Biochemist: The target is an M penetrans family 1 protein from Flavobacteriales, possibly a single domain of it. The binder is a 91-residue minibinder.

Target sequence: MRFFKYILPITAFLLIFSFVDHDFHTSTTKIELNSGSTSLNFTSKFVTADLEEGLGVSLQNEAEFKAAVERYLKSNFTVKINGVSKSYNFASVQTSPKATRLYFEIPNVGEIKSIEIRNAMLVNVFADQQNFMTFSINGKRDNFVSRKGNEVGKINL

Starting design: MEDIEERIEKVVKRLAEFLIEKMAFDDDEIINLRFDSFTQEILKAALVSILEEQMGRPFSEEERKVYAVIIEMLLERLVDYLAREAKRRQQ

The two are predicted to dock like this:
Amino acid sequence: MRFFKYILPITAFLLIFSFVDHDFHTSTTKIELNSGSTSLNFTSKFVTADLEEGLGVSLQNEAEFKAAVERYLKSNFTVKINGVSKSYNFASVQTSPKATRLYFEIPNVGEIKSIEIRNAMLVNVFADQQNFMTFSINGKRDNFVSRKGNEVGKINL
Amino acid sequence: MEDIEERIEKVVKRLAEFLIEKMAFDDDEIINLRFDSFTQEILKAALVSILEEQMGRPFSEEERKVYAVIIEMLLERLVDYLAREAKRRQQ
Repeated sequence: MRFFKYILPITAFLLIFSFVDHDFHTSTTKIELNSGSTSLNFTSKFVTADLEEGLGVSLQNEAEFKAAVERYLKSNFTVKINGVSKSYNFASVQTSPKATRLYFEIPNVGEIKSIEIRNAMLVNVFADQQNFMTFSINGKRDNFVSRKGNEVGKINL
Repeated sequence: MEDIEERIEKVVKRLAEFLIEKMAFDDDEIINLRFDSFTQEILKAALVSILEEQMGRPFSEEERKVYAVIIEMLLERLVDYLAREAKRRQQ
């Protein structure tokens, strides 16, 4: 055990030093319910090129791209609140050559005891896709990361 | 032989450049990073994920405790590097 303590720091340093040639496909989603609000708000960021590859639609065809992204989100991102499936309202897509941001919400949420999210975005496109999610629900914070084969996370409040 | 500080700075620079590209950070995100606890938590998780991927397995609970200090140090240096990068890009 004593040698284990020193081996891990050295190993971590060497692994970090070599990461630059590693494939790394990610998304991020912020899930927020602020005090005094009844709307659960979602802000997702994707790498635009990764969405173009996954959807087979170029950003040059912006209207088609936005429609494809919305359809894709609805098929691959699902939410349960207190064990009950909830539909979300798609508010907007902000596109740029580098990043694509999705804004969507679930209005009129009551007291949240649990949130369960299936986030399968791009997990069948990139084997190393990691979808980072950060929650802020009435001051409580939590995180999880979804990936292929582990696409469902549950947060109990 | 490089000293430890020079090695750390090289790693931080390479991490910053890698993450700016792979996580599609824009200038506003970089400028505000020091005050953006959501993004900082995501960056910390990304650093853990990079290490776990290179190791070929998830960290055990004991390993996570041992590496927590290293990850926090790298996060602090990464945030500082990115803040300097943002100032340079504004010029």

What is the site like?

Structural biologist: It spans a greasy helix near the target's N-terminus, the loop after it, and strands bearing both aromatic and charged side chains. All structures and binding effects here are computed estimates, not measurements.

Biochemist: The first candidate has A45→L and E53→K. Binder A45 touches target F132, and binder E53 grazes target H22. Would you tag it better, worse or a tie?

Structural biologist: Better, by prediction, so it becomes the best design so far. The leucine reaches target N143 as well as F132, and the lysine hydrogen-bonds to the backbone of target D23. Fuller packing or a friendlier charge beside that aspartate could be responsible.

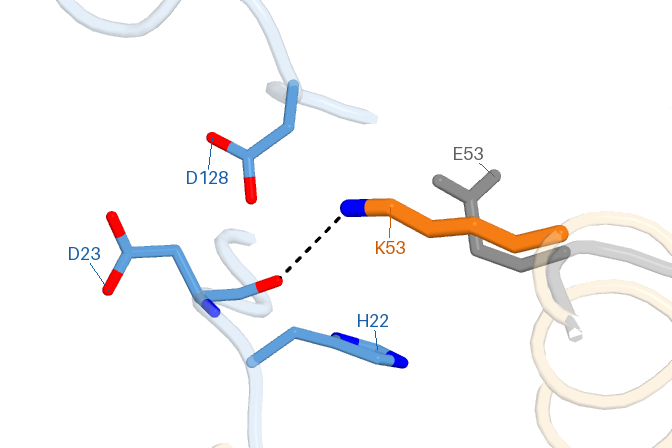
E53→K near target H22, D23 and D128, with the old side chain gray, the new one orange and target residues blue. The close-ups each come from a single predicted structure, whose polar contacts are dashed; the discussion ignores those that don't recur across predictions.

Biochemist: How do R7→Q and I70→L look? Binder R7 brushes target L14, and binder I70 rests on target F13.

Structural biologist: Unremarkable, with predicted binding about unchanged, so neither is kept. The glutamine finds no steady partner, while the leucine meets target I10 and F13, apparently an equivalent greasy fit.

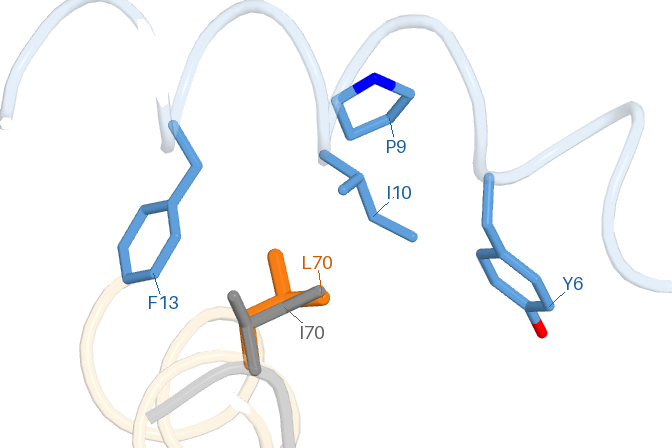
I70→L with target P9, I10 and F13.

Biochemist: Do F25→K, F38→R and I50→L improve or worsen binding? Binder F25 makes a backbone hydrogen bond to target K98. Binder F38 lies across target K30, E32, T134, S136 and R141, and binder I50 against target F17, V20 and F24.

Structural biologist: They worsen it greatly in the prediction, leaving no reliable placement. Adding positive charge near target lysines and arginine may contribute, but the mutations can't be separated.

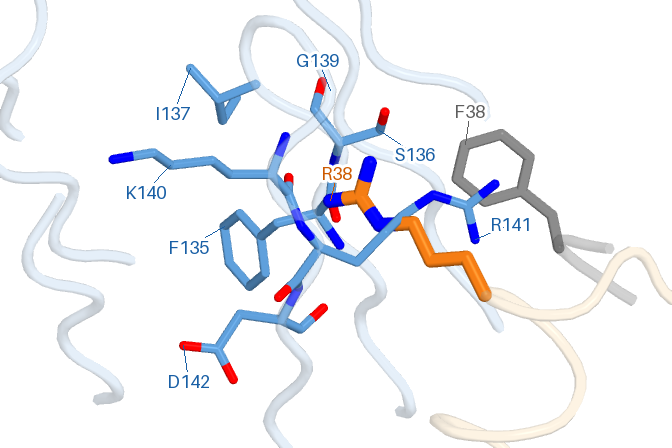
F38→R, laid onto the earlier pose, with target S136, K140 and R141.

Biochemist: Which direction does binding take with L15→V, F38→E and L45→Y? Binder L15 touches target F17, binder F38 covers that same strand patch, and binder L45 meets target F132 and N143.

Structural biologist: Downward, the model says. The valine contacts target F13, and the tyrosine extends to target F144 and V145. The glutamate forms a salt bridge with target R141 but sits near the like-charged E32. Losing the ring's broad coverage plausibly outweighs the gains.

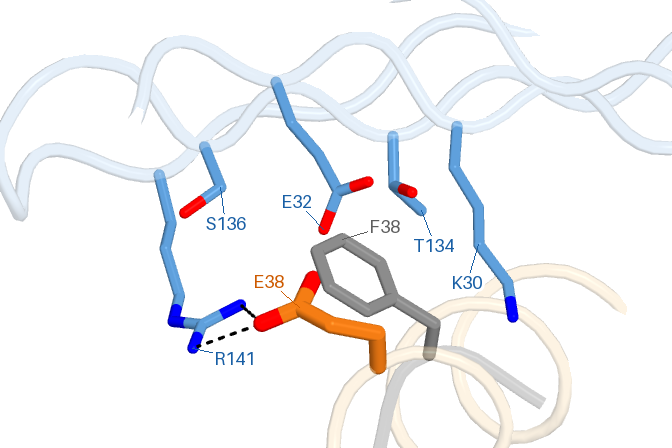
F38→E among target K30, E32, T134, S136 and R141.

Biochemist: Take F25→A and I50→W, again changing the binder residues at target K98 and at target F17, V20 and F24. Better, worse or tied?

Structural biologist: Far worse as modelled, with no trustworthy complex. Tryptophan may be too bulky there, or the binder's loop may need its phenylalanine for shape.

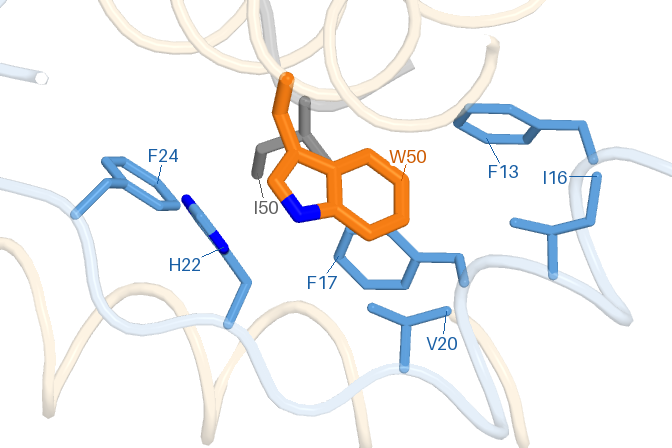
I50→W with target F17, V20 and F24.

Biochemist: How about R14→K and L45→M? Binder R14 skims target S18, and binder L45 sits on target F132 and N143.

Structural biologist: Predicted binding holds about level, and the best design so far stays. The lysine hydrogen-bonds to the backbone of target S18. Methionine keeps leucine's partners, suggesting that either nonpolar chain serves.

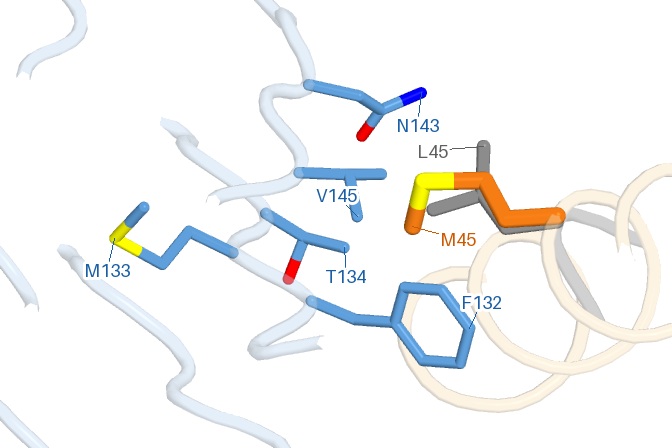
L45→M beside target F132 and N143.

Biochemist: Do F25→L, A46→N and L47→Y help or hurt? Binder F25 bonds to target K98 through its backbone, binder A46 touches target F132, and binder L47 just reaches target F17.

Structural biologist: They are predicted to hurt badly. The backbone bond survives and the tyrosine remains marginal. The asparagine lies against target F24 and F132, while binder M23 loses both. A polar group may be crowding that aromatic patch.

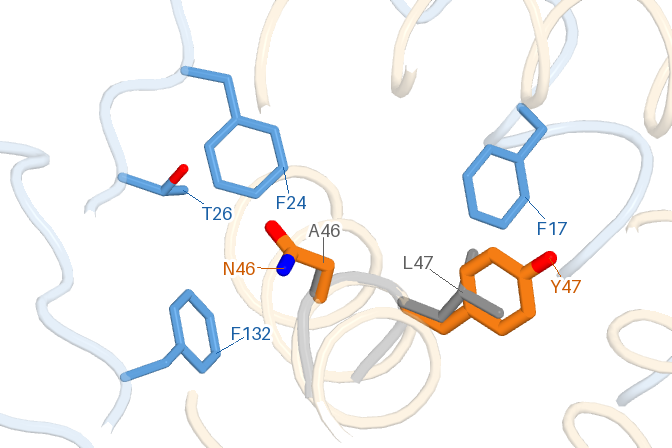
A46→N and L47→Y with target F17, F24 and F132.

Biochemist: Which way do V11→E, I20→T and I42→F move binding? Binder V11 touches target L14 and F17, binder I20 grazes target K98, and binder I42 contacts target T28, F132 and T134.

Structural biologist: Upward, by prediction, making this the best design so far. The glutamate still touches target F17, and the threonine stays peripheral. The phenylalanine keeps isoleucine's partners and adds target T29, K30 and M133. A flat ring spreading across the strands is the likeliest explanation, though it isn't tried alone.

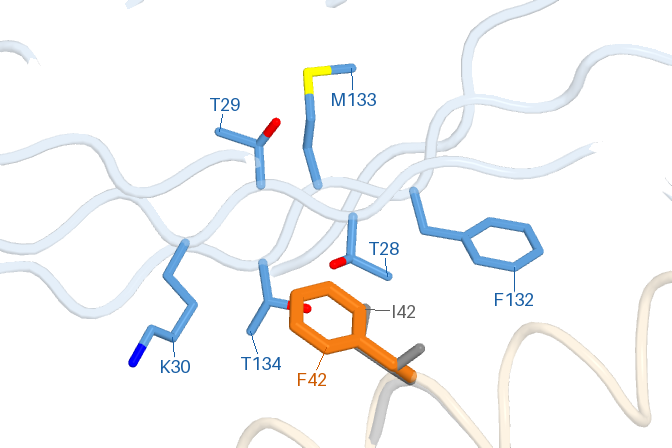
I42→F over target T28, K30, F132 and T134.

Biochemist: What tag goes on T39→N, S49→A and Q54→A? Binder T39 has no steady partner. Binder S49 hydrogen-bonds to target Q130 and touches F132, while binder Q54 bonds to target S18 and the L15 backbone and touches F19.

Structural biologist: A predicted tie, so none is kept. The pose shifts: binder N39 remains free, A49 meets target F24, and binder A54 skims target I16 and V20. Those hydrogen bonds seem dispensable.

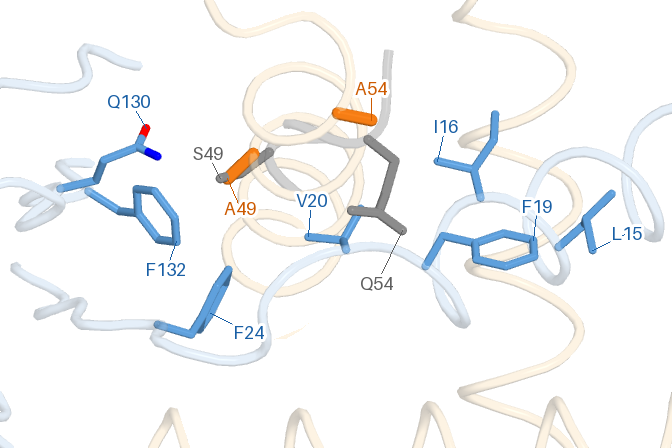
Q54→A and S49→A with target L15, F19, F24 and Q130.

Biochemist: How do E41→Q, S49→K and L74→K look? Binder E41 hydrogen-bonds to target N143, and binder S49 to target Q130. Binder L74 nestles against target F13, I16 and F17.

Structural biologist: Very poor; predicted binding collapses, and the model cannot settle on a pose. Lysine facing the greasy helix is a likely liability, and a long cation may also fit badly at binder position 49.

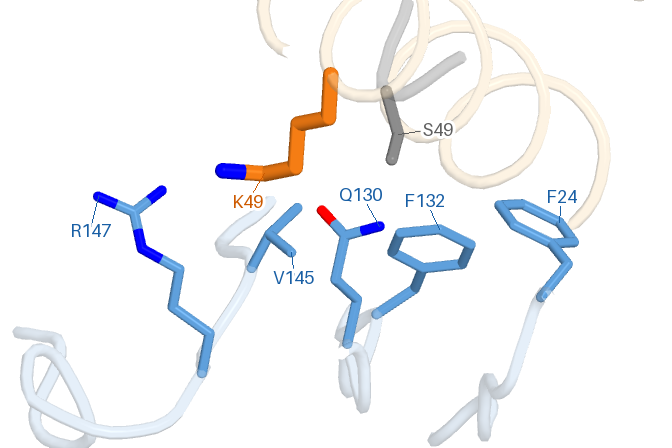
S49→K, laid onto the earlier pose, near target Q130, F132 and R147.

Biochemist: Do E11→K and K53→A improve or worsen things? Binder E11 touches target F17, and binder K53 now leans on target F19.

Structural biologist: Neither; the prediction looks neutral, and they aren't carried forward. The new lysine still touches target F17, while the alanine hardly reaches target F19. Charge appears to matter little at either position.

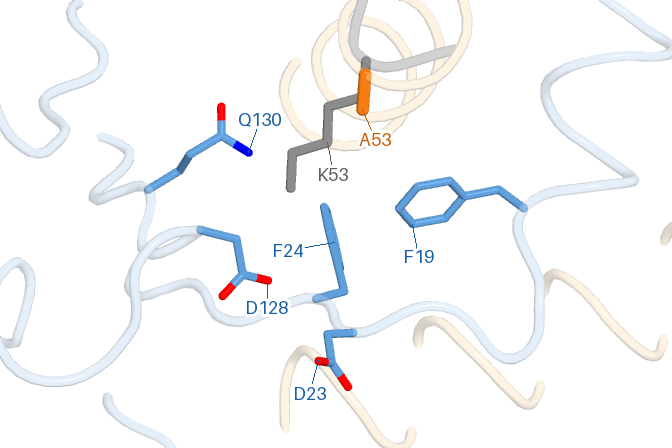
K53→A near target F19, D23 and F24.

Biochemist: What direction for K53→W and L74→F? Binder K53 contacts target F19, and binder L74 target F13, I16 and F17.

Structural biologist: Sharply downward in the model. The pose shifts, the tryptophan goes to target F24, A127 and D128, and the phenylalanine has no steady contact. Binder V12 and L15 lose contacts too, so the added bulk may pry the target's helix away.

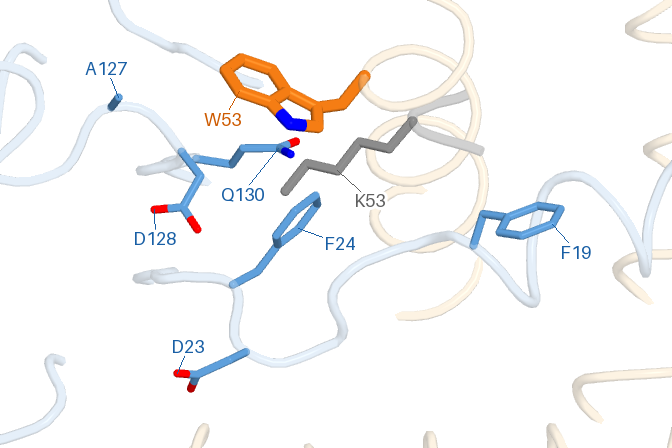
K53→W with target F19, F24, A127 and D128.

Biochemist: Better, worse or tied for V12→R and L15→V? Binder V12 touches target F17, and binder L15 target I16, F17 and V20.

Structural biologist: Predicted to be far worse. In a shifted pose, the arginine has no steady partner and the valine meets target F13 and F17. A charged residue and a shorter one probably weaken this hydrophobic seam.

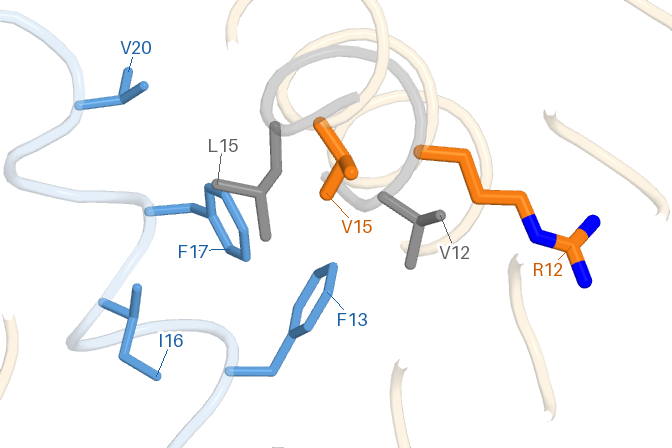
L15→V and V12→R with target F13, I16, F17 and V20.

Biochemist: How does a candidate with T20→E, K22→W and M73→L look? Binder T20 brushes target K98, binder K22 lies on target F24, and binder M73 grazes target F13.

Structural biologist: Poor; expected binding falls. The glutamate and tryptophan keep the old partners, and the leucine has no steady one. Binder V12 and L15 lose target F17, but the contacts don't reveal why.

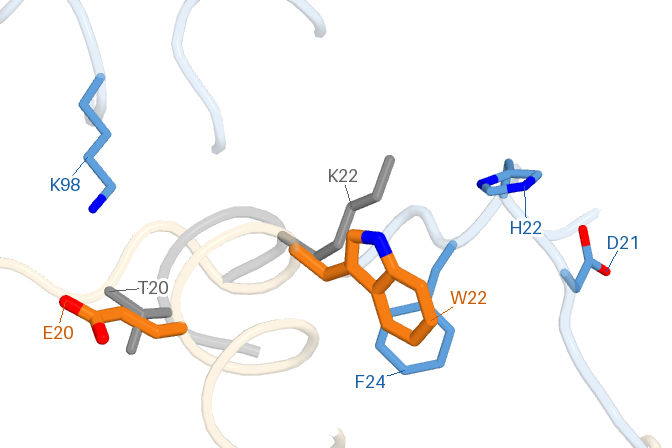
K22→W and T20→E near target F24 and K98.

Biochemist: Do F18→P, L45→Y and A46→M help or hurt? Binder F18 touches target F19, V20, D21 and F24. Binder L45 meets target F132 and N143, and binder A46 target F24 and F132.

Structural biologist: They hurt greatly, by prediction, and no dependable pose emerges. Proline removes a well-placed ring and probably disrupts the binder's first helix, while the larger residues may add crowding.

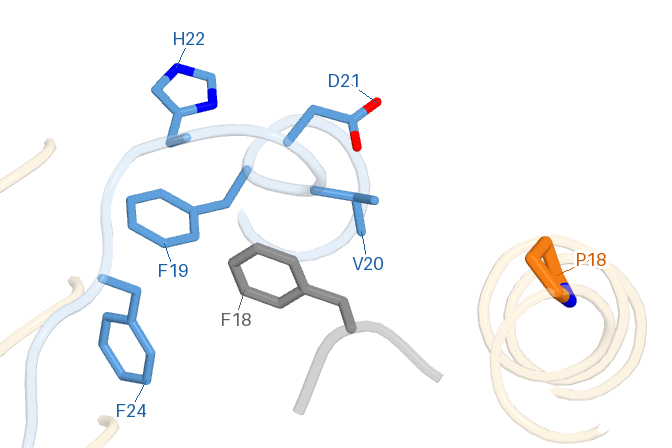
F18→P, laid onto the earlier pose, with target F19, V20, D21 and F24.

Biochemist: Which way for S49→D and I50→V? Binder S49 contacts target Q130 and F132, and binder I50 target I16, F19 and F24.

Structural biologist: Predicted binding drops steeply. The pose shifts, the aspartate only skims target Q130, F132 and R147, and the valine retains just target F24. Charge beside an aromatic ring and thinner packing could both contribute.

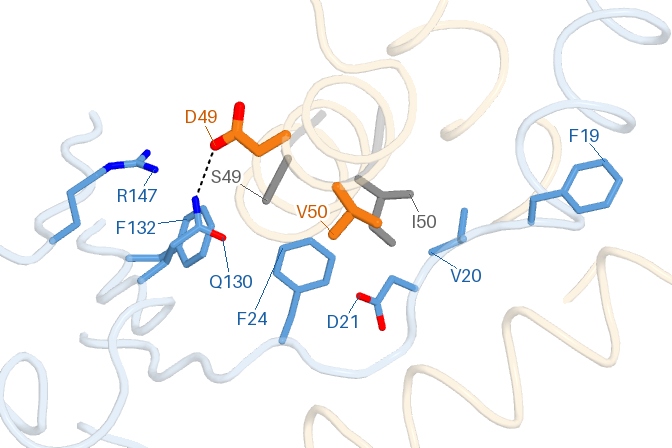
I50→V and S49→D with target F19, F24, Q130 and F132.

Biochemist: How would you tag E29→K and V66→M? Binder E29 forms salt bridges with target K45 and R101, and binder V66 touches target L8.

Structural biologist: Far worse in the prediction, with the binder's placement uncertain. The charge reversal probably turns attraction into repulsion, though the methionine can't be cleared.

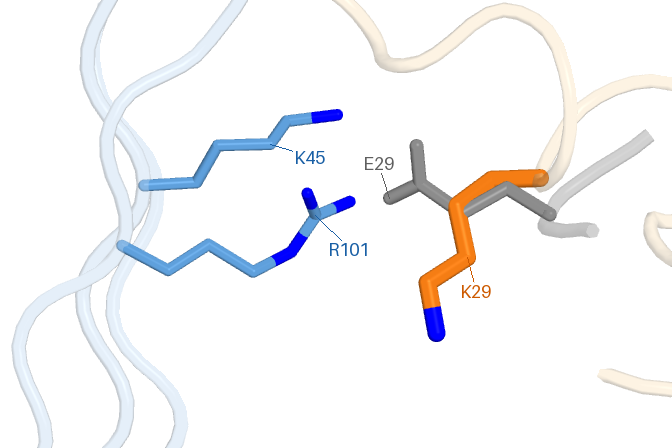
E29→K, laid onto the earlier pose, beside target K45 and R101.

Biochemist: How do K22→N and A46→M look? Binder K22 rests on target F24, and binder A46 on target F24 and F132.

Structural biologist: Very poor for predicted binding, and the binder docks differently. The asparagine hydrogen-bonds to target T26 and, through backbone, to T28, while the methionine keeps only target F132. The original fit may lack room for methionine, or need lysine's long chain.

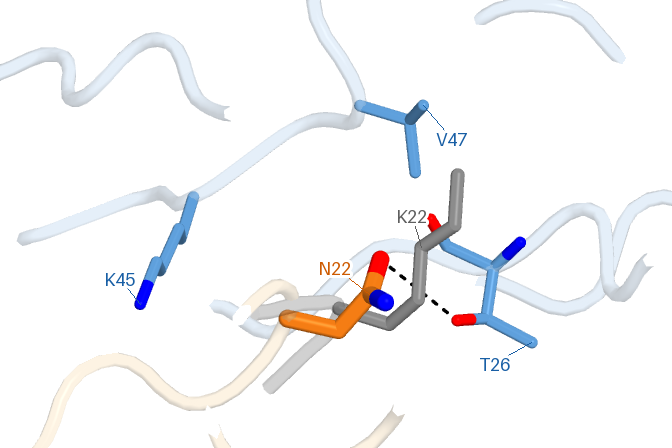
K22→N, with the old binder laid onto the new pose, near target T26, K45 and V47.

Biochemist: Which design is best overall?

Structural biologist: The one carrying A45→L, E53→K, V11→E, I20→T and I42→F. It is predicted to bind far better than the start, with a confidently modelled interface.

Final design: MEDIEERIEKEVKRLAEFLTEKMAFDDDEIINLRFDSFTQEFLKLALVSILEKQMGRPFSEEERKVYAVIIEMLLERLVDYLAREAKRRQQ

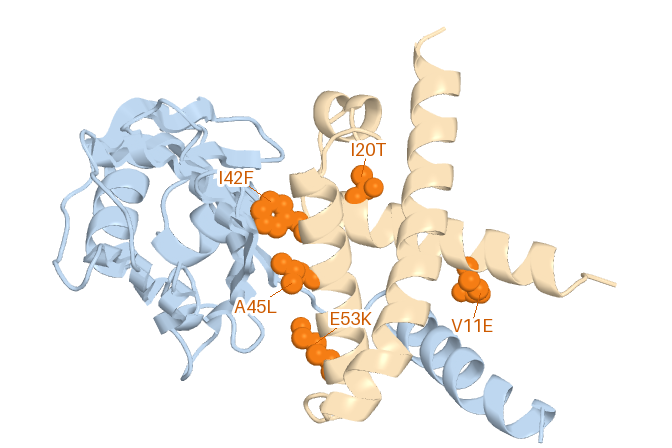
The final complex, with the target pale blue, the binder pale orange and side chains that differ from the start as orange spheres.

Biochemist: So what does this target want from a binder?

Structural biologist: Since the mutations come in groups, single positions are inferences. The predictions favor aromatic rings at binder 38 and 42 over the target's strands, with leucine or methionine at binder 45 against target F132. They favor nonpolar binder residues V12, L15, F18, I50, I70 and L74 along the target's helix and loop, and small, uncharged ones at binder 46 and 49. Binder E29 and D26 suit target K45 and R101, while the binder's backbone at 23 to 25 bonds to target K45 and K98; every candidate replacing binder F25 fares badly.

Binder positions 11 and 54 look tolerant, and 53 accepts alanine. The predictions argue against charge in the hydrophobic seam, resizing binder L15, A46, I50 or L74, proline in the first helix, and positive charge facing the target's basic residues.